Fitting a minibinder to a Parcubacteria peptidase

How does a small helical protein hold on to a surface that is oily in the middle and charged at the edges? The site here, on a peptidase A2 domain-containing protein from the Parcubacteria group, offers leucines, isoleucines and aromatic rings bordered by glutamates and a basic loop. Covering the oily part releases water, but any polar group buried along the way needs a new partner.

The target sequence: MHGYFDAKDGRPKVSLKIKGRKGEKVISALFDTGSQLALSLPLIDLIEIGAEISGVEGVTYADRRTGAEYLFDVKVMLDGRERDVQANLIPDPSAEEAIIGTPLFDPYVVVIDFKNKSLGLLSEEEIAKLDRKKTPKEHEPPHEGRLFSKRGK

The starting binder, 78 residues long: KKKYKKRLKYIKKLLEKLKENYDVDGVDEEIEKLDKLMEKYDNGDFDEDDEEFRRKIKMRYAKFIMFILIVINDKLKQ

Predicted complex (target, then binder):
């Protein structure tokens, strides 16, 4: 699976398909290794797919103020498979950018090349192919693999 | 000026999609309120130097967003 760096802001992103009750769309999500939320979606994306709300959870912030987290049932097409995901509404109601977090990419070996501006998420199958290529013999050619560049084309 | 106009256009897009996808009442009334506010912008009726007017516009934007969230939340099982 292959991501990219956004030319406008220089940040790593992933294109994925989300599905709701009324439709589906392809979105671009910020690749955020610091998020423990599987998927955080802007309001426009949730409404456009007619996502069903699955819960509202109370949240206590560090300053002891309380708020609400809105949760939606969303299907995500990732690595050729559909996954059922509980997506969080992004608190900024005017936000237009989704965020993908660690629960959705923890099955992968992640390679981020900031120098060449590439993002690769290597599946178990892709890792197995690389292990066969790297372990055959001492006569293996010089290191030429750019894992993340092989999948974007 | 165009900052607030873009925000109102965004809200109208949200309200139209809400009507299409969630089968809820009251959305046409909110769209009408929004259209009246956008007409004021088209007629040049806003004063960027009027702090009270700017505050009212920001408050109206927040009220539209709150309406959308309430409508979506009412689809929860009660």
């Amino acid at each position: 699976m292959h991501g990219y760096f956004d030319a406008k802001d220089g940040r790593p992103k992933v294109s994925l398909k989300i599905k709701g009750r009324k439709g589906e769309k392809v979105i671009s999500a910020l690749f955020d290794t610091g998020s423990q939320l599987a998927l955080s979606l802007p309001l426009i994306d949730l409404i456009e797919i007619g996502a069903e709300i699955s819960g509202v959870e109370g949240v206590t912030y560090a300053d002891r103020r309380t708020g609400a987290e809105y949760l939606f049932d969303v299907k995500v097409m990732l690595d050729g498979r559909e996954r059922d995901v509980q997506a969080n509404l992004i608190p900024d109601p005017s936000a237009e950018e989704a965020i993908i977090g660690t629960p959705l990419f923890d099955p992968y070996v992640v390679v981020i090349d900031f120098k060449n501006k590439s993002l690769g998420l290597l599946s178990e199958e892709e890792i197995a192919k690389l292990d066969r290529k790297k372990t055959p013999k001492e006569h293996e050619p010089p290191h030429e693999g750019r894992l993340f560049s092989k999948r974007g084309k | 000026k165009k900052k607030y106009k873009k925000r109102l256009k965004y809200i109208k897009k949200l309200l139209e999609k809400l009507k299409e996808n969630y089968d809820v009442d009251g959305v046409d009334e909110e769209i009408e309120k929004l259209d009246k506010l956008m007409e004021k912008y088209d007629n040049g009726d806003f004063d960027e130097d009027d702090e009270e007017f700017r505050r009212k516009i920001k408050m109206r934007y927040a009220k539209f967003i709150m309406f959308i969230l309430i409508v979506i939340n009412d689809k929860l099982k009660q």

All structures here are models, and every gain or loss in binding is computed rather than measured. Each trial mutates the current lead, the best design so far, and is compared with it. Mutations are always in the binder, which meets the target with its first and third helices.

Trial 1. In the third helix, Ile72 packs against the target's Ile47, Ile53 and Phe72. What comes of changing isoleucine 72 to methionine?

Result: predicted affinity rises, and this becomes the current lead. Met72 keeps the target's Ile47 and trades the other contacts for Leu46. Its unbranched, flexible chain may settle more easily between the target's helix and strands.

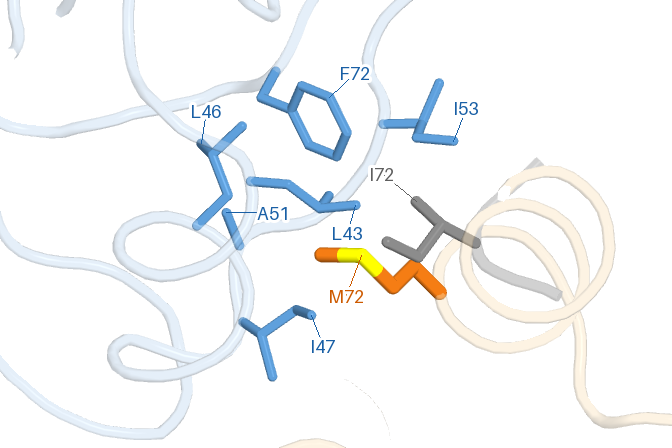
Isoleucine 72 to methionine, old side chain in gray and new in orange, with the target's Leu46, Ile47, Ile53 and Phe72 in blue. Here and below, any dashes link polar atoms that lie close in one sampled model; the text follows the consensus of the predictions, so the two can differ.

Trial 2. In the first helix, Leu14 touches the target's Leu43, Ile44 and Ile47, while Lys17 lies along Ile44, Ile47 and Glu48. What about leucine 14 to methionine with lysine 17 to tyrosine?

Result: the variant scores far below the lead, with no reliable binding geometry. Altered packing or the loss of a positive charge near the target's Glu48 could be responsible.

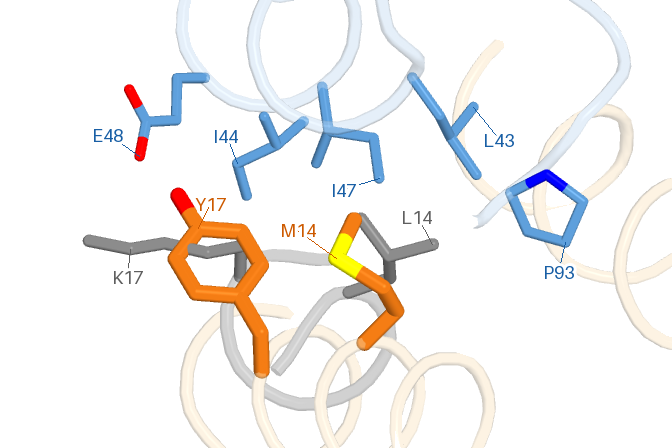
Leucine 14 to methionine and lysine 17 to tyrosine, beside the target's Leu43, Ile44, Ile47 and Glu48.

Trial 3. The binder's Asn73 rests on the target's Ile53. How does asparagine 73 to phenylalanine fare?

Result: predicted affinity increases sharply, and the mutation is carried forward. The ring spans the target's Ile53, Gly55, Val56, Tyr70 and Phe72. It probably shields a hydrophobic patch that a small polar amide leaves mostly uncovered.

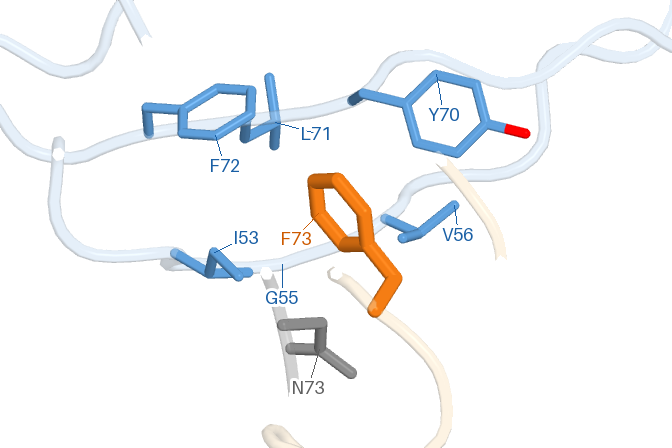
Asparagine 73 to phenylalanine, with the target's Ile53, Gly55, Val56, Tyr70 and Phe72.

Trial 4. The binder's Leu14 now sits on the target's Leu43 and Ile44, and its Lys75 has no regular partner. What follows from leucine 14 to glutamine plus lysine 75 to aspartate?

Result: the modelled interaction gets much weaker, and the binder's placement is uncertain. One mutation puts an amide against oily residues and the other reverses a charge, but this trial cannot separate their effects.

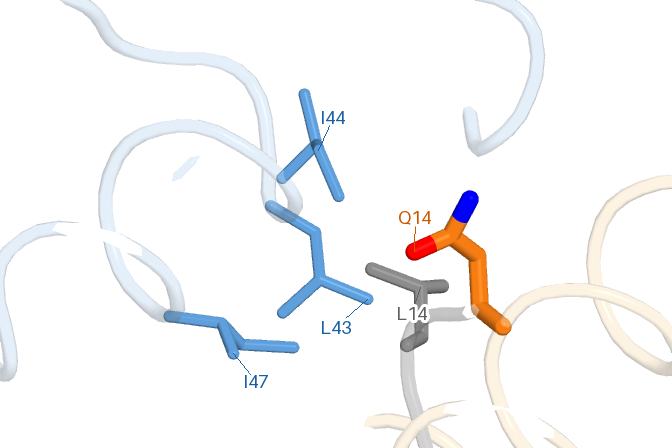
Leucine 14 to glutamine, near the target's Leu43, Ile44 and Ile47.

Trial 5. The binder's Ile68 grazes the target's Leu43 and Ile47, Phe73 covers the patch around Ile53 and Tyr70, and Lys77 makes no lasting contact. What about isoleucine 68 to valine, phenylalanine 73 to methionine and lysine 77 to phenylalanine?

Result: predicted affinity falls steeply. Val68 packs on the target's Leu43, Met73 retains only Val56 and Tyr70, and Phe77 finds no partner. Thinner coverage of the patch is a plausible cause, though not an isolated one.

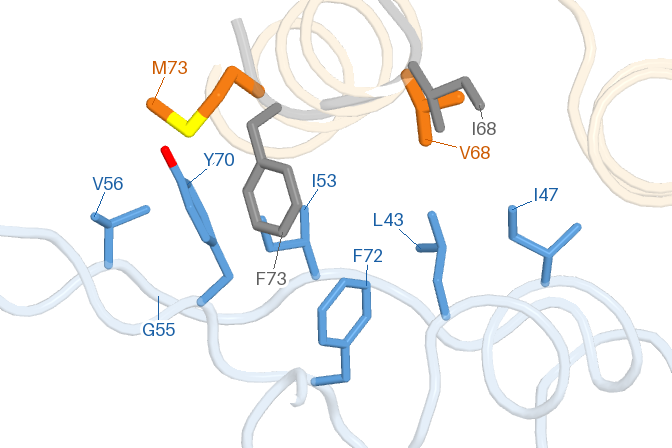
Phenylalanine 73 to methionine and isoleucine 68 to valine, with the target's Leu43, Ile47, Val56 and Tyr70.

Trial 6. The binder's Lys17 meets the target's Glu48, Leu18 brushes Ile47, and Leu76 lies on Ile53. What happens with lysine 17 to leucine, leucine 18 to phenylalanine and leucine 76 to phenylalanine?

Result: the set is predicted to destabilize the complex. Leu17 touches the target's Ile44 and Glu48, and the new rings meet the same partners as the old leucines. The binder's Lys13 loses its salt bridge to Glu48, so the added hydrophobic bulk seems to buy little while costing polar contact.

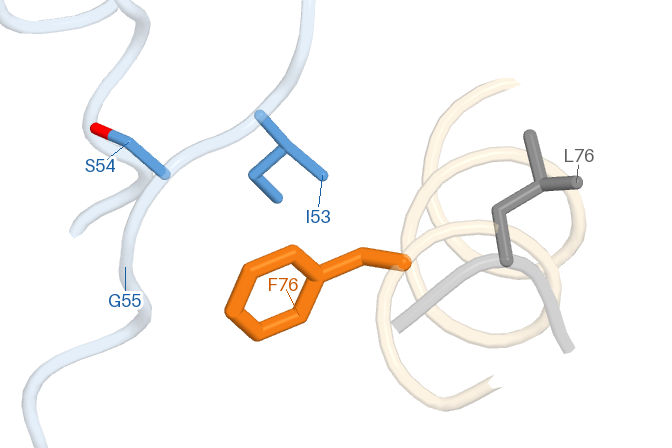
Leucine 76 to phenylalanine, beside the target's Ile53, Ser54 and Gly55.

Trial 7. What does leucine 14 to glutamine do by itself, where the leucine packs on the target's Leu43 and Ile44?

Result: predicted affinity decreases sharply, and no dependable pose emerges. This mutation alone is enough to account for trial 4. An amide probably pays to shed its water here and finds no hydrogen bond in return.

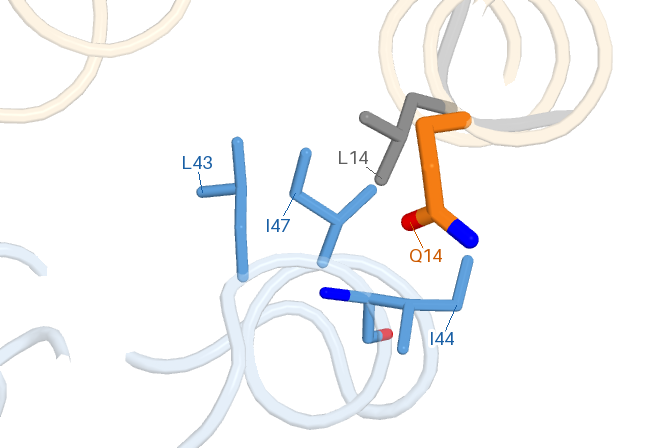
Leucine 14 to glutamine, laid onto the lead's pose by the target's Leu43, Ile44 and Ile47.

Trial 8. And what of lysine 75 to aspartate alone, replacing a side chain with no consistent target contact?

Result: it scores far below the lead. Asp75 forms a salt bridge with the target's Arg21, but the binder's Lys13 loses its bridge to Glu48, and its Tyr22 gives up Ile53 and a hydrogen bond to the Leu46 backbone. In this setting the new ion pair apparently fails to repay the rearrangement.

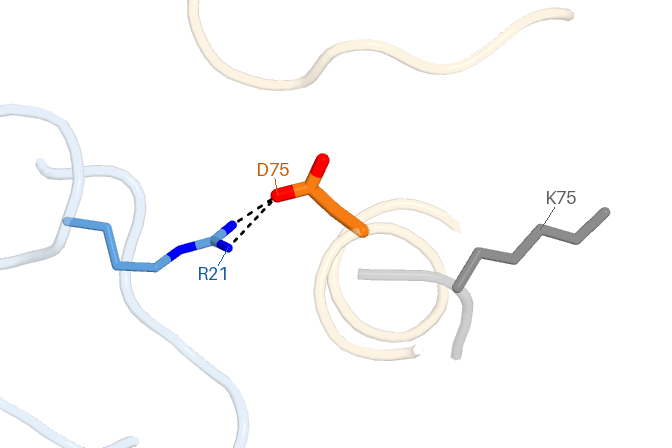
Lysine 75 to aspartate, with the target's Arg21.

Trial 9. The binder's Tyr10 touches the target's Ile44, Asn21 hydrogen-bonds to the backbone of Ile47 and Glu48, and Phe73 covers the strand patch. What about tyrosine 10 to leucine, asparagine 21 to aspartate and phenylalanine 73 to tryptophan?

Result: the modelled interaction becomes far weaker, with no trustworthy pose. Aspartate cannot donate hydrogen bonds to backbone carbonyls as asparagine can, and tryptophan may be too large, but neither explanation is tested separately.

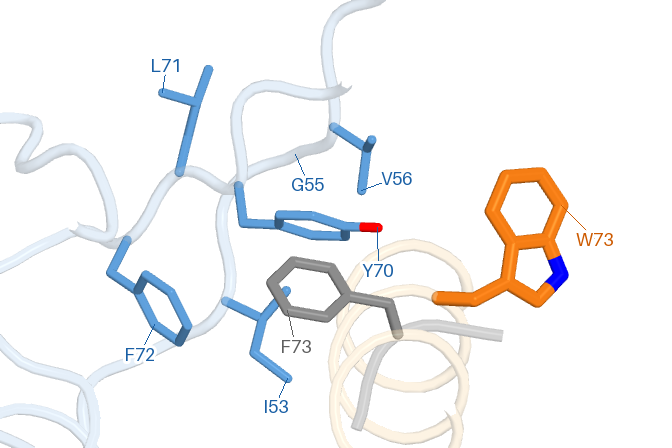
Phenylalanine 73 to tryptophan, laid onto the lead's pose near the target's Ile53, Val56, Tyr70 and Phe72.

Trial 10. The binder's Tyr22 hydrogen-bonds to the backbone of the target's Leu46 and Ala51 and packs on Ile47, Gly50 and Ile53. Its Leu69 touches the target's Tyr70. How do tyrosine 22 to leucine and leucine 69 to tryptophan fare?

Result: predicted affinity falls a long way, and the model cannot place the binder with confidence. Leucine lacks tyrosine's hydroxyl and reach, while tryptophan could crowd the neighboring surface.

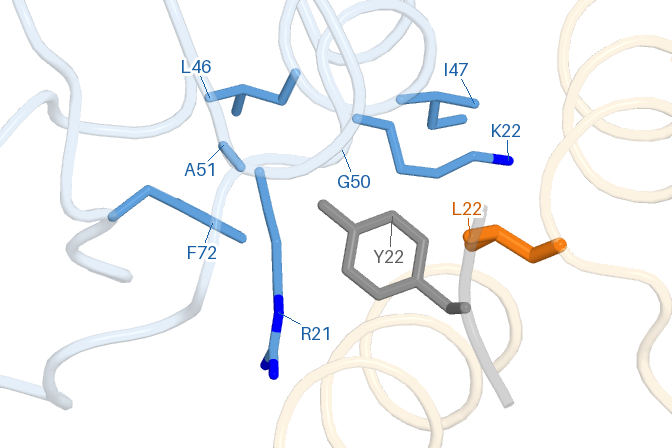
Tyrosine 22 to leucine, with the target's Leu46, Ile47, Gly50 and Ala51.

Trial 11. The binder's Phe64 has no steady hold on the target. What is the effect of phenylalanine 64 to leucine?

Result: it is predicted to destabilize the complex severely. Leu64 gains contact with the target's Leu43, while the binder's Lys13 loses Glu48 and Phe73 loses the target's Phe72. These changes hardly explain so large a drop; perhaps the ring supports the binder's own fold.

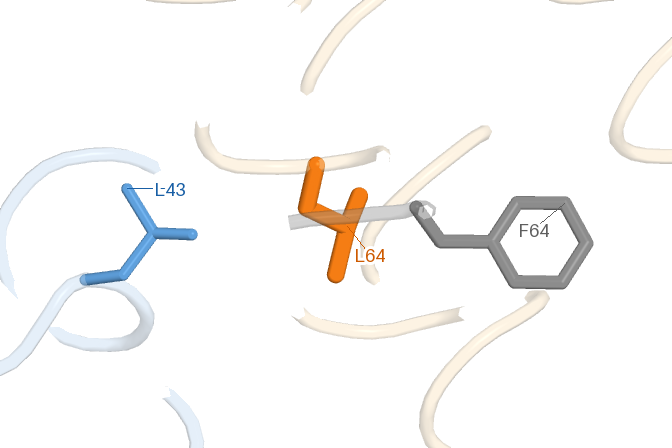
Phenylalanine 64 to leucine, next to the target's Leu43.

Trial 12. The binder's Leu76 packs on the target's Ile53. What comes of leucine 76 to glutamine?

Result: predicted affinity decreases markedly. Gln76 packs on the target's Glu52 and Ile53, hydrogen-bonds to the Ile53 backbone and makes a backbone hydrogen bond with Arg21. Yet the binder's Lys13 and Tyr22 suffer the same losses as in trial 8, which may outweigh the local gains here.

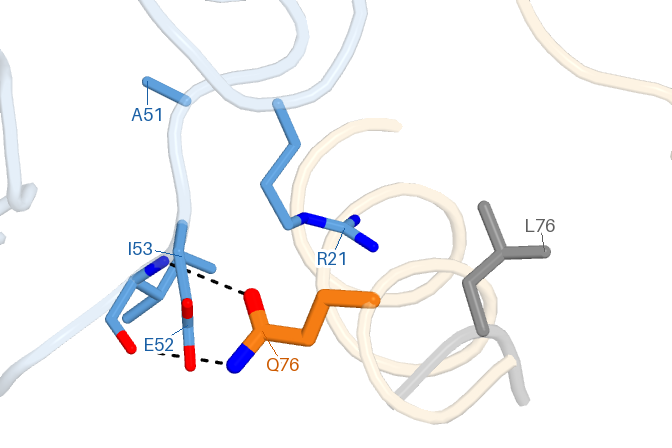
Leucine 76 to glutamine, with the target's Arg21, Glu52 and Ile53.

Trial 13. The binder's Lys17 lies against the target's Glu48, and Tyr61 and Ile65 both touch Pro93. What about lysine 17 to tyrosine, tyrosine 61 to leucine and isoleucine 65 to methionine?

Result: the variant scores far below the lead and has no convincing pose. Tyr17 also appears in trial 2, which casts suspicion on it without establishing blame.

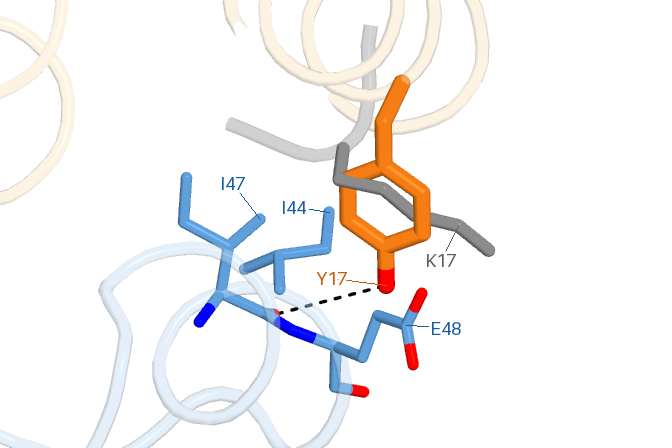
Lysine 17 to tyrosine, near the target's Ile44, Ile47 and Glu48.

Trial 14. With the binder's Lys17 on the target's Glu48 and its Lys77 free of regular contacts, what do lysine 17 to histidine and lysine 77 to tyrosine do?

Result: the modelled interaction gets much weaker, and the geometry is unresolved. Every variant replacing Lys17 has scored lower, suggesting that a long, positive side chain suits this spot, although each carries other mutations too.

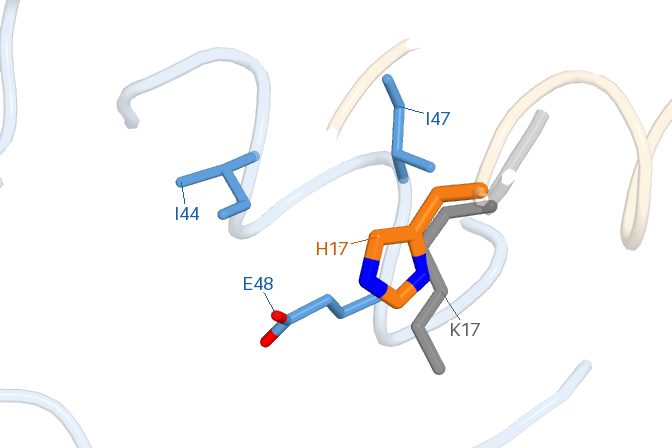
Lysine 17 to histidine, beside the target's Ile44, Ile47 and Glu48.

Trial 15. The binder's Asn21 contacts the target's Arg21 and Lys22 and hydrogen-bonds to the backbone of Ile47 and Glu48. How does asparagine 21 to valine compare?

Result: predicted affinity is essentially unchanged, and the lead stays. The binder shifts, with Val21 packing on the target's Lys22 and Glu48 and the binder's Tyr10 reaching Pro93, Ser94 and Glu96. New packing may offset the lost hydrogen bonds.

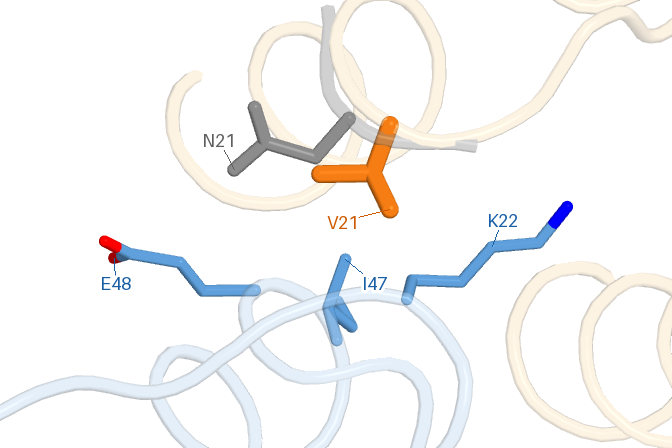
Asparagine 21 to valine, with the target's Lys22, Ile47 and Glu48.

Trial 16. The binder's Leu18 only skims the target's Ile47. What follows from leucine 18 to serine?

Result: predicted affinity falls sharply. Ser18 contacts Ile47, but the binder's Met72 loses that residue, and its Tyr22 and Phe73 both lose the target's Ile53. The leucine may brace its neighbors in a way that a small polar residue cannot.

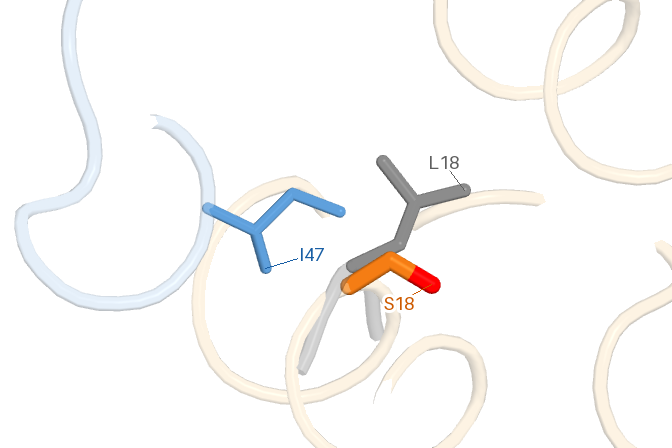
Leucine 18 to serine, by the target's Ile47.

Trial 17. The binder's Tyr22, Phe73 and Leu76 all touch the target's Ile53, with Tyr22 also hydrogen-bonding to nearby backbone. What about tyrosine 22 to alanine, phenylalanine 73 to tryptophan and leucine 76 to phenylalanine?

Result: the combination is predicted to destabilize the complex greatly. The binder shifts, Ala22 has no stable contact, Trp73 holds only the target's Ile53, and Phe76 moves to Lys22 and Gly50. Larger rings apparently do not make up for the disrupted packing.

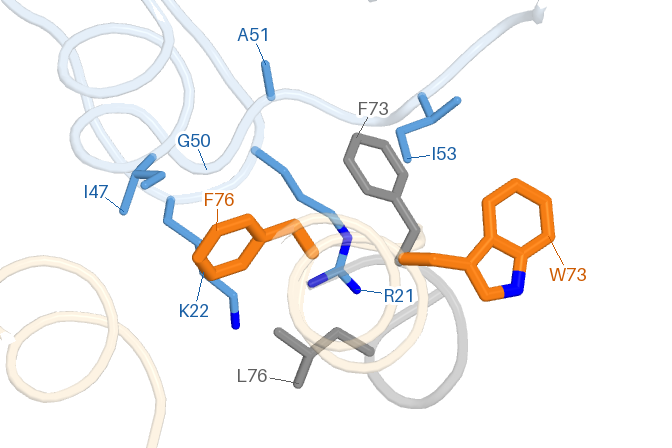
Phenylalanine 73 to tryptophan and leucine 76 to phenylalanine, with the target's Lys22, Gly50 and Ile53.

Trial 18. The binder's Gly26, in the second helix, and Lys75 have no regular target partners, while Leu76 rests on the target's Ile53. What happens with glycine 26 to lysine, lysine 75 to aspartate and leucine 76 to glutamine?

Result: the modelled interaction gets stronger, and all three enter the current lead. Asp75 forms salt bridges with the target's Arg21 and Lys22. Gln76 packs on Arg21, Glu52 and Ile53 and hydrogen-bonds to the Ile53 backbone. Lys26 makes no steady target contact.

Asp75 and Gln76 each score far lower alone, and the binder's Lys13 again loses its salt bridge. Together they may anchor this edge well enough to repay the rearrangement, or Lys26 may help by steadying its helix. The trial does not distinguish these possibilities.

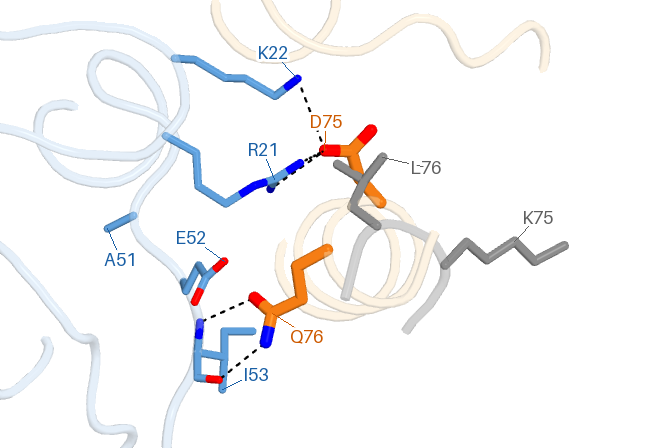
Leucine 76 to glutamine and lysine 75 to aspartate, with the target's Arg21, Lys22, Glu52 and Ile53.

Trial 19. The binder's Tyr10 now lies on the target's Pro93, Ser94 and Glu96, and Tyr61 also touches Pro93. How do tyrosine 10 to alanine and tyrosine 61 to valine fare?

Result: predicted affinity increases, and both mutations are kept. Ala10 touches the target's Ser94 and Val61 barely reaches Pro93, but the binder's Ile11 and Leu14 now pack on that proline. Removing the rings may let the first helix settle closer to the loop, though neither mutation can be credited alone.

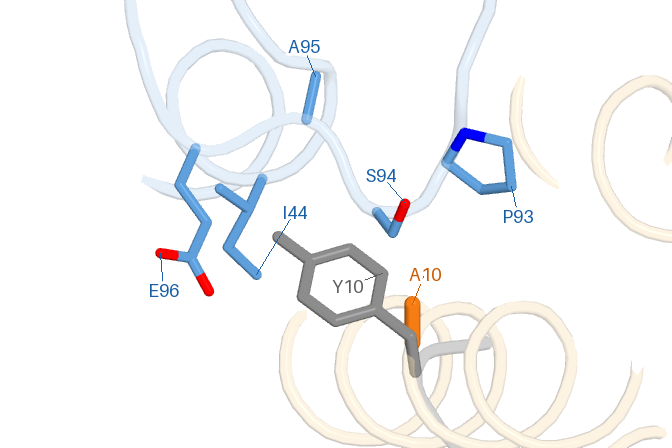
Tyrosine 10 to alanine, beside the target's Pro93, Ser94 and Glu96.

This is the best design overall, with a confidently modelled interface and a predicted affinity far above the start. It carries Ala10, Lys26, Val61, Met72, Phe73, Asp75 and Gln76.

The final sequence: KKKYKKRLKAIKKLLEKLKENYDVDKVDEEIEKLDKLMEKYDNGDFDEDDEEFRRKIKMRVAKFIMFILIVMFDDQKQ

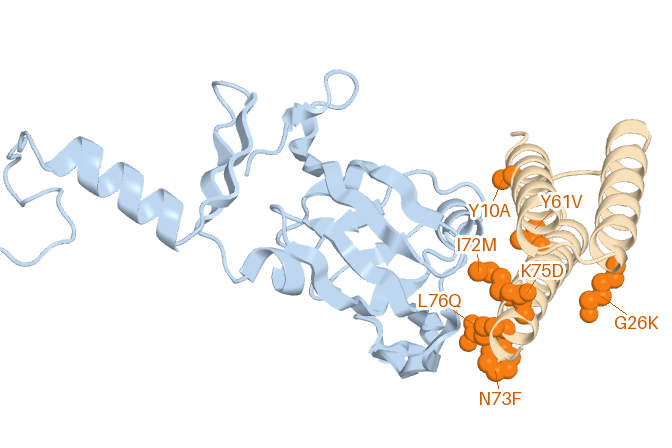
The whole final complex, with the target in pale blue, the binder in pale orange and the side chains that differ from the start as orange spheres.

The predictions favor a hydrophobic center over the target's Leu43, Ile44, Leu46 and Ile47, supplied by the binder's Leu14, Leu18, Ile68 and a flexible Met72. They favor phenylalanine at binder position 73, the largest single gain, although in the final model it retains only the target's Ile53. The binder's Lys17 and Tyr22 look worth keeping, on evidence from combined mutations, while position 21 tolerates valine as well as asparagine.

At the edges, the models prefer small side chains at binder positions 10 and 61 together, near the target's Pro93. They also favor Asp75 facing the target's Arg21 and Lys22 and Gln76 bonding to its Ile53 backbone, but only as a set with Lys26. They argue against polar residues at binder positions 14 and 18, against trimming Phe64, and against assuming that a bigger ring or an extra salt bridge improves the interface as a whole.